The target is the acyl-coenzyme A thioesterase THEM4 from an Omnitrophica bacterium.

Target sequence: MKKLELKDDGFCFVCGKKNRFGLKIDFTLEKPDKISCEFTPQKQHQGYANIVHGGIIGLILDEAMVQLLWKQGKLAVTADFQMRLREAAYTGEKLNFCARITKRKKRLIHTEATCCNMRGGIIAHAQAKCVLV

Starting binder sequence: GDEEELERDDRVLAEISDAFANGNDSPAVQERARSFFARVILDDDEPEYSFLAVFLRLAQRQPVDVLLRLAPFFPPEFQRRARSLAASLAQQ

Folding the sequences together gives this model.
């Protein structure tokens, strides 16, 4: 019978370079506990006309928090993810995402992430509980 | 430090699960499993996340049939969830 395999095969929807339908986002480690990226959503990422689908924002926020751990050599899965959408994001607008570790106890890591537009508006904020595996 | 403690726990987890996989789960190993799972899962403020961490580490090491044989030795409140998660892995 099969074992669970938790591996990166290049097809992650957010960062995978082999996924032709993916976002192909590159994350930059700013500090040991802080990561960031930029992304400009296009027409194919919309929900209602010209408004970025909130789920796309959520995918990037979640990935940022996992990528932060990955770049520290830590494999984790998101066990709890909460997001609050505060403002609409519009297709064609450049968005900034950042994530940081807020607390760690054994194999449980608390993270947070924020999405902002170029005008300083907060689009969304997320919190996660990640478990190291 | 914390990393050394986690490494020791990972070694104990491996020893216990390998014994179950090899049919070497004597009554002493079974009691060791109960004590170990209780310690690493219930000695925590948020045991549901500790359970998930332990289960996923086991699932990476052992096939589903071994996970099902280990399920009765998890704390009682997590046994049903362990069986459910193992069943989900079997559907892949």
């Amino acid at each position: 019978m099969k074992k669970l395999e938790l591996k990166d095969d290049g097809f992650c929807f957010v960062c995978g370079k082999k996924n032709r339908f993916g976002l192909k986002i590159d994350f930059t480690l700013e500090k040991p506990d802080k990561i960031s990226c930029e992304f400009t959503p296009q027409k194919q990422h919309q929900g209602y006309a010209n408004i970025v689908h909130g789920g796309i924002i959520g995918l990037i926020l979640d990935e940022a928090m996992v990528q932060l751990l990955w770049k520290q050599g830590k494999l984790a899965v998101t066990a709890d993810f909460q997001m609050r959408l505060r403002e609409a994001a519009y297709t064609g607008e450049k968005l900034n995402f950042c994530a940081r570790i807020t607390k760690r106890k054994k194999r449980l890591i608390h993270t947070e992430a924020t999405c902002c537009n170029m005008r300083g508006g907060i689009i969304a904020h997320a919190q996660a509980k990640c478990v190291l595996v | 430090g914390d990393e050394e403690e986690l490494e020791r726990d990972d070694r104990v987890l491996a020893e216990i699960s390998d014994a179950f996989a090899n049919g070497n789960d004597s009554p002493a190993v079974q009691e060791r499993a109960r004590s170990f799972f209780a310690r690493v899962i219930l000695d925590d403020d948020e045991p549901e996340y500790s359970f998930l961490a332990v289960f996923l580490r086991l699932a990476q090491r052992q096939p589903v049939d071994v996970l099902l044989r280990l399920a009765p030795f998890f704390p009682p409140e997590f046994q049903r969830r362990a069986r459910s998660l193992a069943a989900s892995l079997a559907q892949q």

All structures and effects on binding described here are computed estimates, plausible perhaps, but never measured.

The first variant combines Glu46→Lys, Arg61→Gln and Asp65→Trp. In the starting binder, loop residue Glu46 forms a salt bridge with target Lys129, Arg61 in helix 3 hydrogen-bonds through its backbone to target Lys3, and Asp65 in helix 4 grazes target Met1. Predicted affinity decreases, so the starting design remains the current lead. No reliable binding pose emerges. Placing a lysine opposite Lys129 may turn attraction into repulsion, although any of the edits could be responsible.

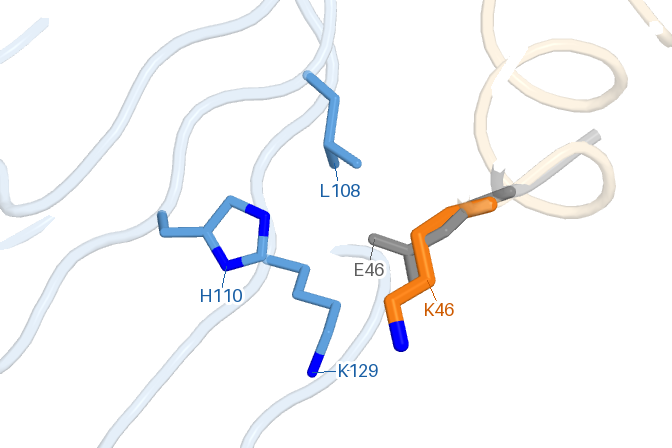
Glu46→Lys near target Leu108, His110 and Lys129, with the old side chain in gray, the new one in orange and target residues in blue. Only one of the repeated predictions is pictured each time, with dashes for its possible hydrogen bonds; the text goes by what most predictions agree on, which may be fewer bonds.

Ala53→Ile and Ala59→Ile enlarge two side chains in helix 3. Ala53 rests against target Arg107, while Ala59 packs against target Leu4 and shares a backbone-to-backbone hydrogen bond with it. The calculation disfavors the pair, and it is dropped. The complex cannot be modelled with confidence. One or both sites may lack room for a bulky, β-branched residue.

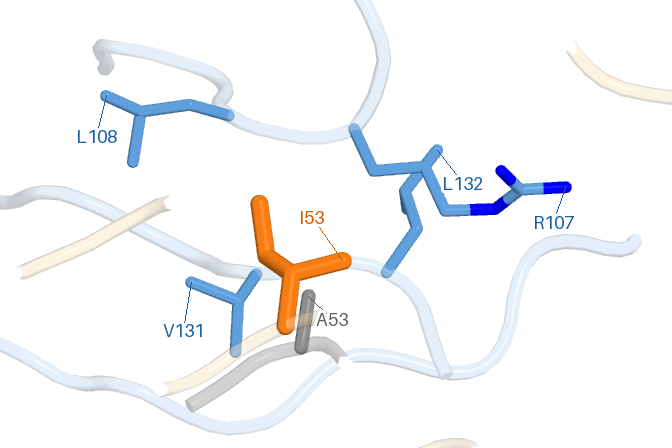
Ala53→Ile beside target Arg107, Leu108, Val131 and Leu132.

Next come Leu6→Phe, Tyr49→His and Pro63→Glu. The binder's Leu6, in helix 1, touches target Arg107, and loop residue Pro63 touches target Met1. Tyr49, in helix 3, lies across target Ala79, Asp80, Leu108 and Lys129 and hydrogen-bonds to Asp80. This variant is predicted to bind worse and is set aside. Its placement on the target is uncertain. A smaller, more polar ring may cover the Tyr49 site poorly, but that effect is not isolated.

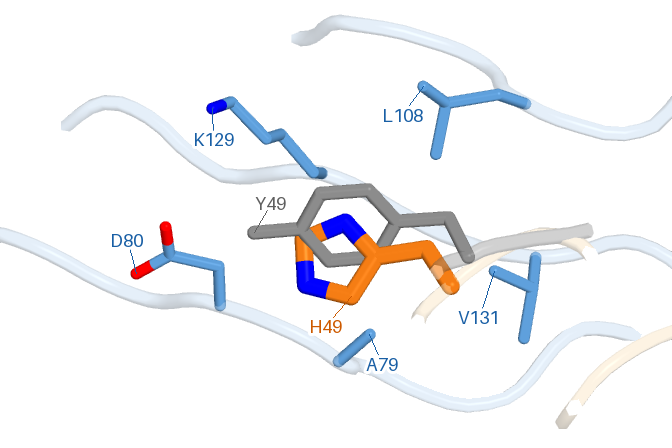
Tyr49→His among target Ala79, Asp80, Leu108, Lys129 and Val131.

Leu42→Pro alters a loop residue with no persistent target contact, and Gln60→Met alters a helix 3 residue that packs against target Leu4. Predicted affinity increases, and this variant becomes the current lead. Met60 reaches target Val133 as well as Leu4, while Pro42 makes no stable contact. Salt bridges also appear from binder Glu3 to target Arg104 and from binder Asp44 to target Lys105. Methionine plausibly suits its nonpolar neighbors better than an amide does, and proline may stiffen the loop; either could contribute.

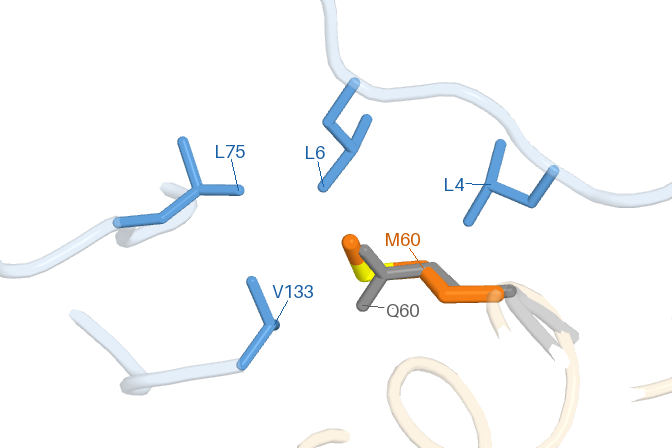
Gln60→Met with target Leu4, Leu6, Leu75 and Val133.

Leu6→Glu and Arg61→Glu add negative charge to the binder. In the current lead, Leu6 lies against target Lys106, and the backbone of Arg61 bonds to target Lys3. The combination is computed to be unfavorable and is not kept. Both glutamates preserve those contacts, but neither forms a salt bridge. The binder's Glu3 loses its bridge to target Arg104, and Arg57 and Asp65 come away from target Val133 and Met1, respectively. Added acid apparently offers little unless it is placed to find a partner.

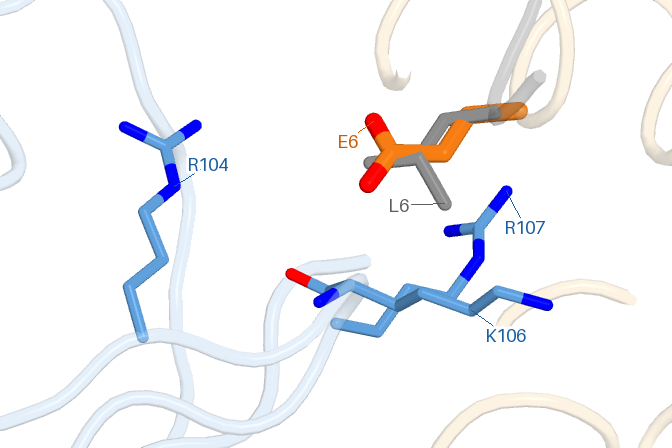
Leu6→Glu near target Arg104, Lys106 and Arg107.

The next variant carries Leu56→Lys and Pro63→Tyr. Leu56, in helix 3, sits against target Val77 and Val133, and Pro63 against target Met1. Predicted affinity decreases sharply, leaving the current lead in place. The calculation finds no convincing pose. Burying a charge against valines is a likely cost, and removing the proline may also disturb the loop after helix 3.

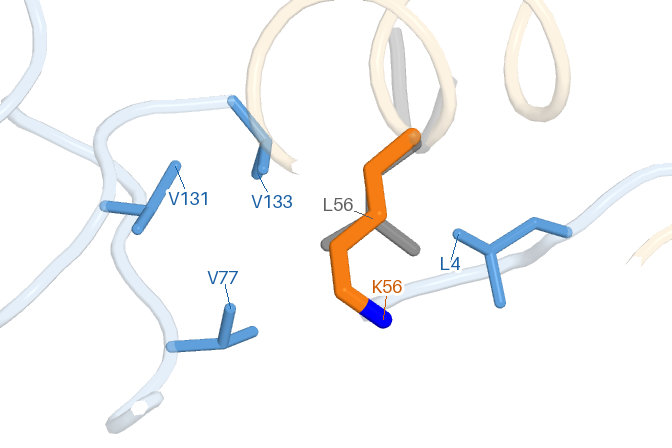
Leu56→Lys facing target Leu4, Val77, Val131 and Val133.

Arg57→Glu is a single edit in helix 3. Arg57 lies close to the like-charged target Arg107, but also packs against target Val133 and hydrogen-bonds to its backbone. The charge reversal is disfavored by the calculation and discarded. Glu57 does pack against Arg107 and form a salt bridge with it, yet it gives up both Val133 interactions. Contact with target Val131 also passes from binder Tyr49 to Ala53. Arginine's hold on Val133, the end of the target chain, may be worth more than the new charge pair.

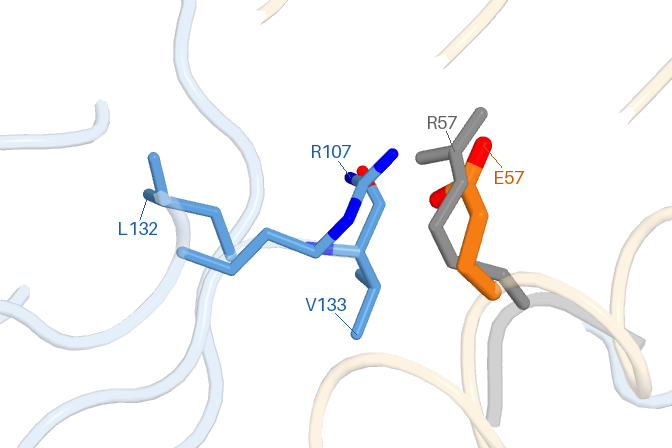
Arg57→Glu beside target Arg107, Leu132 and Val133.

Leu56→Gln and Arg57→Leu change adjacent residues that both touch target Val133, with Leu56 also covering target Val77. The variant is predicted to bind much worse, and neither edit is retained. No dependable complex is obtained. Glutamine brings a polar group to the valines, and leucine cannot make arginine's side-chain hydrogen bond. Together with the lysine variant, this suggests that position 56 prefers a hydrophobic residue, though it is never edited alone.

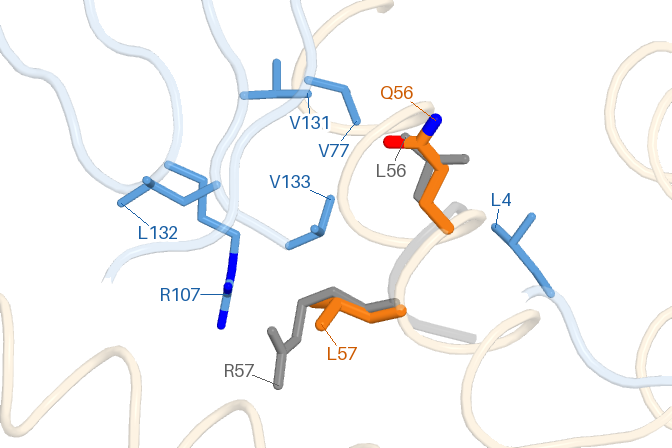
Leu56→Gln and Arg57→Leu with target Leu4, Val77, Arg107, Val131, Leu132 and Val133.

Glu5→Trp, Asp44→Lys and Asp65→Glu are tried together. Binder Glu5, in helix 1, forms a salt bridge with target Lys106, loop residue Asp44 forms one with target Lys105, and Asp65 packs against target Met1. Predicted affinity decreases, so the current lead stands. Trp5 leans on Lys106 without pairing its charge, Lys44 has no lasting contact, and Glu65 only brushes Met1. Although binder Asp45 takes over the bridge to Lys105, the lost acidity probably suits this basic part of the target poorly.

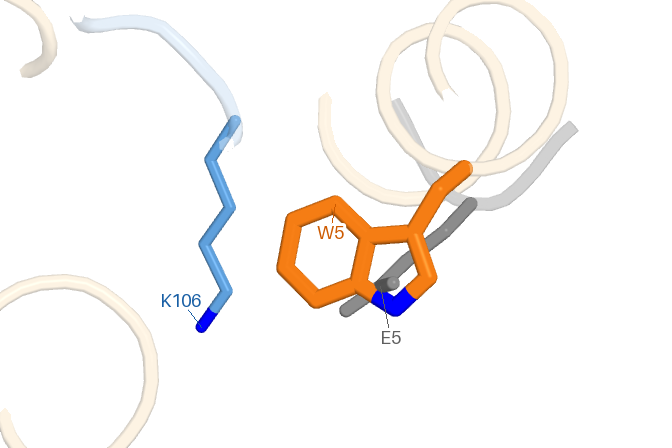
Glu5→Trp next to target Lys106.

Arg39→Ser in helix 2, Ser50→Leu in helix 3 and Leu68→Phe in helix 4 all replace residues without consistent target contacts. The calculation favors this variant, which becomes the current lead. Leu50 packs against target Lys106 and Arg107, while Ser39 and Phe68 remain uninvolved in steady contacts. Binder Asp9 gains a salt bridge with Arg107, although Glu3 loses target Arg104 and Tyr49 loses target Val131. Leucine may help by covering the aliphatic stems of the basic side chains, but lower positive charge or altered packing within the binder could also matter.

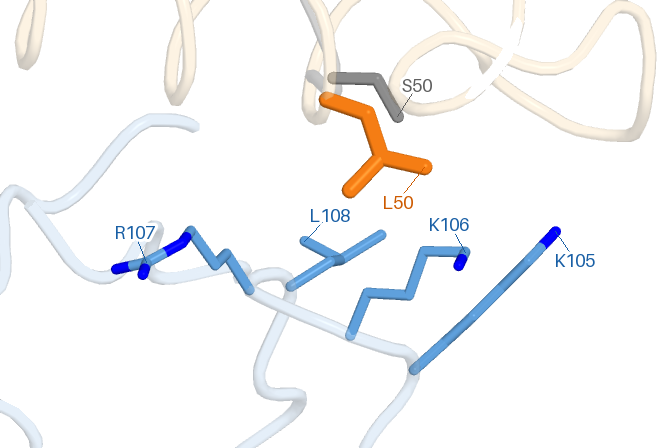
Ser50→Leu alongside target Lys105, Lys106, Arg107 and Leu108.

Glu5→Gln is paired with Met60→Pro. Binder Glu5 bridges to target Lys106, and Met60 now nestles among target Leu4, Leu6 and Val133. The pair is computed to be strongly unfavorable and is dropped. Gln5 has no stable contact, and Pro60 keeps only Leu4. Helix 1 rearranges its contacts: binder Leu6 and Asp9 release target Arg107, while Leu6 picks up Lys106 and Glu3 regains Arg104. Binder Leu50 also meets target Lys105. Proline probably fills the hydrophobic site poorly and may distort helix 3, on top of the lost Glu5 bridge.

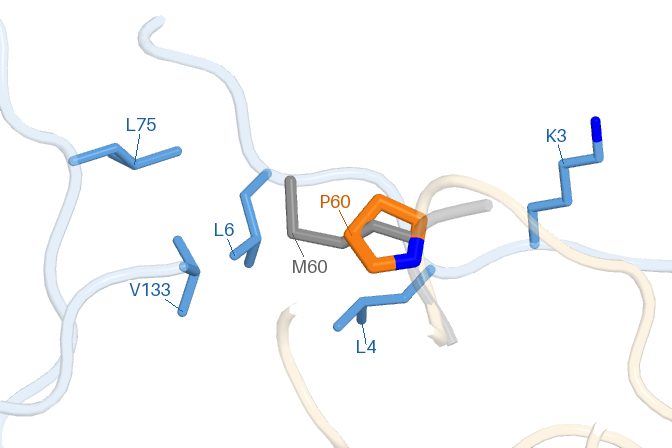
Met60→Pro near target Lys3, Leu4, Leu6, Leu75 and Val133.

Leu6→Asp is made alone. The binder's Leu6 packs against target Arg107 and hydrogen-bonds to it through the backbone. This variant is predicted to bind better and takes over as the current lead. Asp6 keeps both interactions and adds a salt bridge with target Arg104. Binder Asp2 also settles against Arg104, while Ala53 leaves Arg107. A well-placed carboxylate likely suits these arginines better than leucine does. The earlier Glu6 made no such bridge, but it was longer, accompanied by another edit and tested in a different lead.

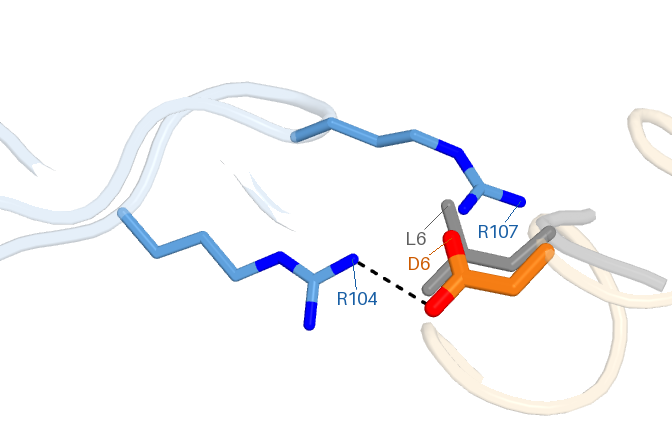
Leu6→Asp with target Arg104 and Arg107.

Val12→Thr in helix 1 and Phe73→Leu in helix 4 affect residues that do not regularly touch the target. Predicted affinity is essentially unchanged, and the current lead is retained. Neither replacement establishes a contact, consistent with modest changes away from the interface being tolerated.

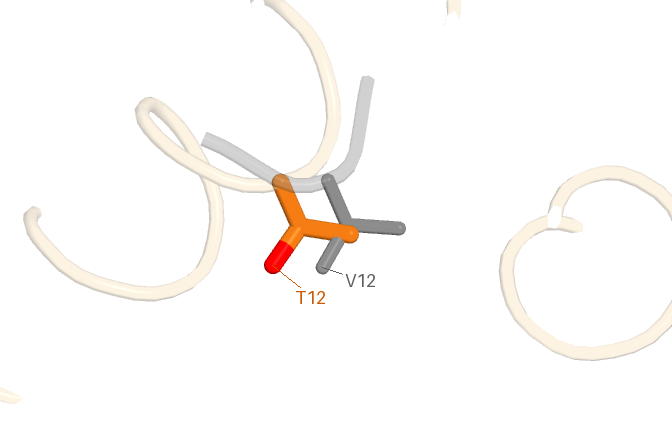
Val12→Thr, with no target residue close enough to be drawn.

Glu5→Asp shortens a helix 1 residue that no longer has a steady target partner, and Gln91→Asn shortens a similarly unengaged one in helix 5. The calculation shows no clear preference, so the edits are not carried forward. Both new residues stay free of lasting contacts and preserve the old charge, which probably explains the similar result.

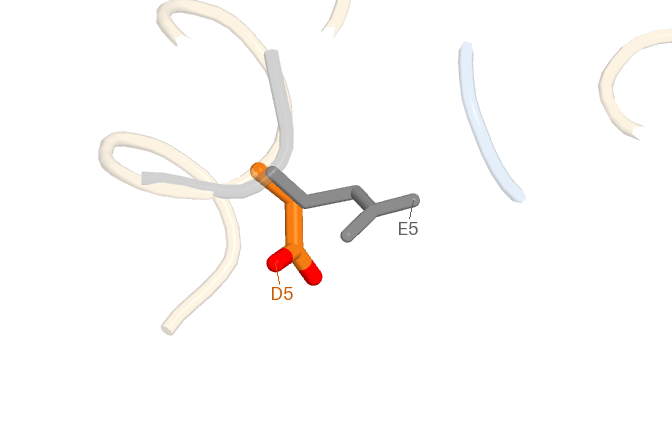
Glu5→Asp, shown without target residues because none is near enough.

Another variant combines Tyr49→Phe with Met60→Arg. Tyr49 covers target Ala79, Asp80, Leu108 and Lys129, and Met60 contacts target Leu4, Leu6 and Val133. Predicted affinity decreases greatly, and the variant is discarded. Phe49 retains all of tyrosine's packing partners. Arg60 keeps Leu4 and Val133 and hydrogen-bonds to the Val133 backbone, but loses target Leu6. Binder Asp6 replaces Asp9 in bridging to target Arg107. A charge in the hydrophobic site is the likelier problem, though the missing tyrosine hydroxyl cannot be excluded.

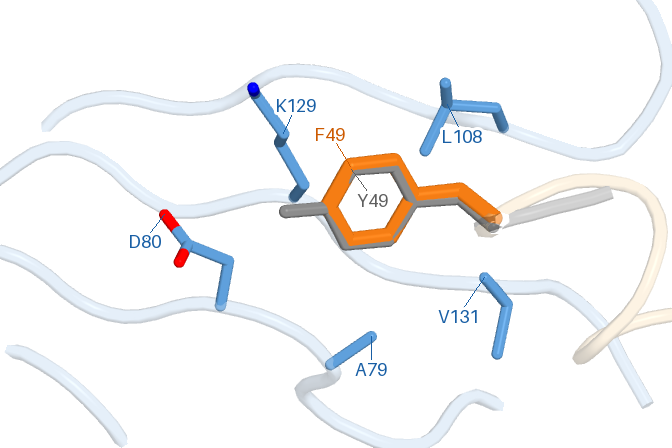
Tyr49→Phe among target Ala79, Asp80, Leu108, Lys129 and Val131.

Glu3→Asp shortens a helix 1 residue that just reaches target Lys74. It comes with Pro47→Gly in helix 3 and Glu77→Ser in helix 5, both at sites lacking steady target contact. The set is disfavored by the calculation and is not kept. Asp3 forms salt bridges with target Lys74 and Arg104, while Gly47 and Ser77 gain no partners. Binder Glu46 leaves target Lys129 for Lys105, Leu108 and His110; Asp9 loses Arg107, and Pro42 loses Lys106. Glycine may loosen the start of helix 3 and the preceding loop, outweighing the new bridges.

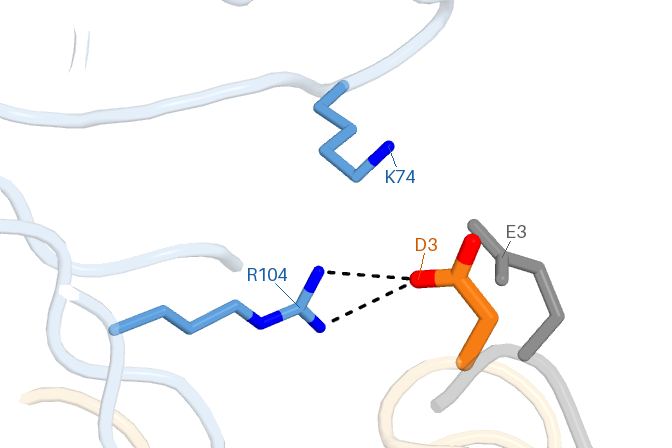
Glu3→Asp near target Lys74 and Arg104.

Tyr49→His and Met60→Leu replace the binder's ring over target Ala79, Asp80, Leu108 and Lys129 and its methionine against target Leu4, Leu6 and Val133. The variant is predicted to bind worse, so the current lead stays. His49 keeps only Ala79 and Leu108, whereas Leu60 retains methionine's partners and adds target Glu5. The smaller ring's reduced coverage is a plausible cause, in line with the earlier His49 variant, but leucine's different shape could contribute.

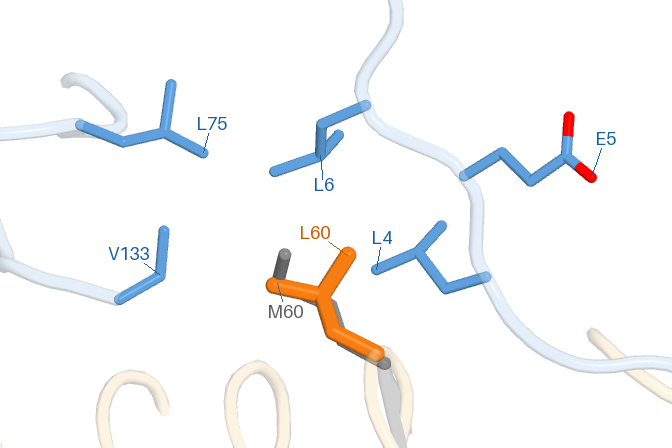
Met60→Leu with target Leu4, Glu5, Leu6, Leu75 and Val133.

The best design overall is the Leu6→Asp variant, which also carries Arg39→Ser, Leu42→Pro, Ser50→Leu, Gln60→Met and Leu68→Phe. It is predicted to bind far better than the starting design, with a confidently modelled interface.

Final binder sequence: GDEEEDERDDRVLAEISDAFANGNDSPAVQERARSFFASVIPDDDEPEYLFLAVFLRLAMRQPVDVLFRLAPFFPPEFQRRARSLAASLAQQ

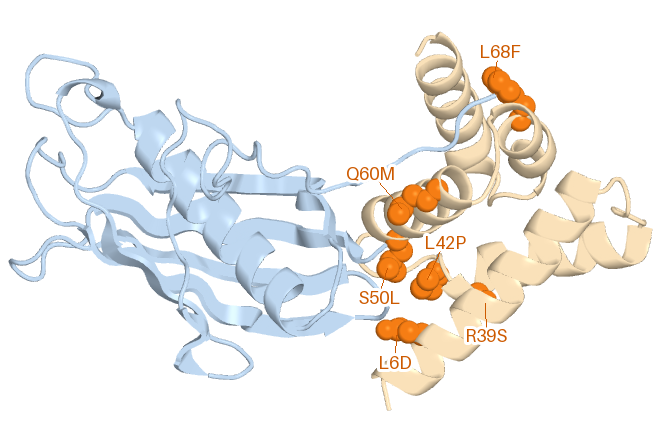
The whole final complex, with the target in pale blue, the binder in pale orange and side chains that differ from the start as orange spheres.

The predictions favor a binder that lays a largely hydrophobic helix across this target's strands and nearby loops. On helix 3, that means a broad aromatic ring at 49 over target Ala79, Asp80, Leu108 and Lys129, and leucine at 50 along target Lys106, Arg107 and Leu108. Leu52 and the small Ala53 cover target Val131, Leu56 covers Val77 and Val133, and a flexible nonpolar Met60 fits among target Leu4, Leu6 and Val133. Arginine is preferred to glutamate at 57 despite the nearby positive charge, and the backbones of binder Ala59 and Arg61 hold target Leu4 and Lys3.

Around this core, the predictions favor acids placed to meet the target's basic residues: binder Asp6 with Arg104, Asp9 and Asp10 with Arg107, Asp44 with Lys105, and Glu46 with Lys129. They disfavor variants with polar or charged residues at 56, arginine or proline at 60, histidine at 49, isoleucines at 53 and 59, lysine at 44 or 46, or glycine at 47, although these warnings all come from combined edits. A new salt bridge is no guarantee of higher predicted affinity when existing contacts are given up for it.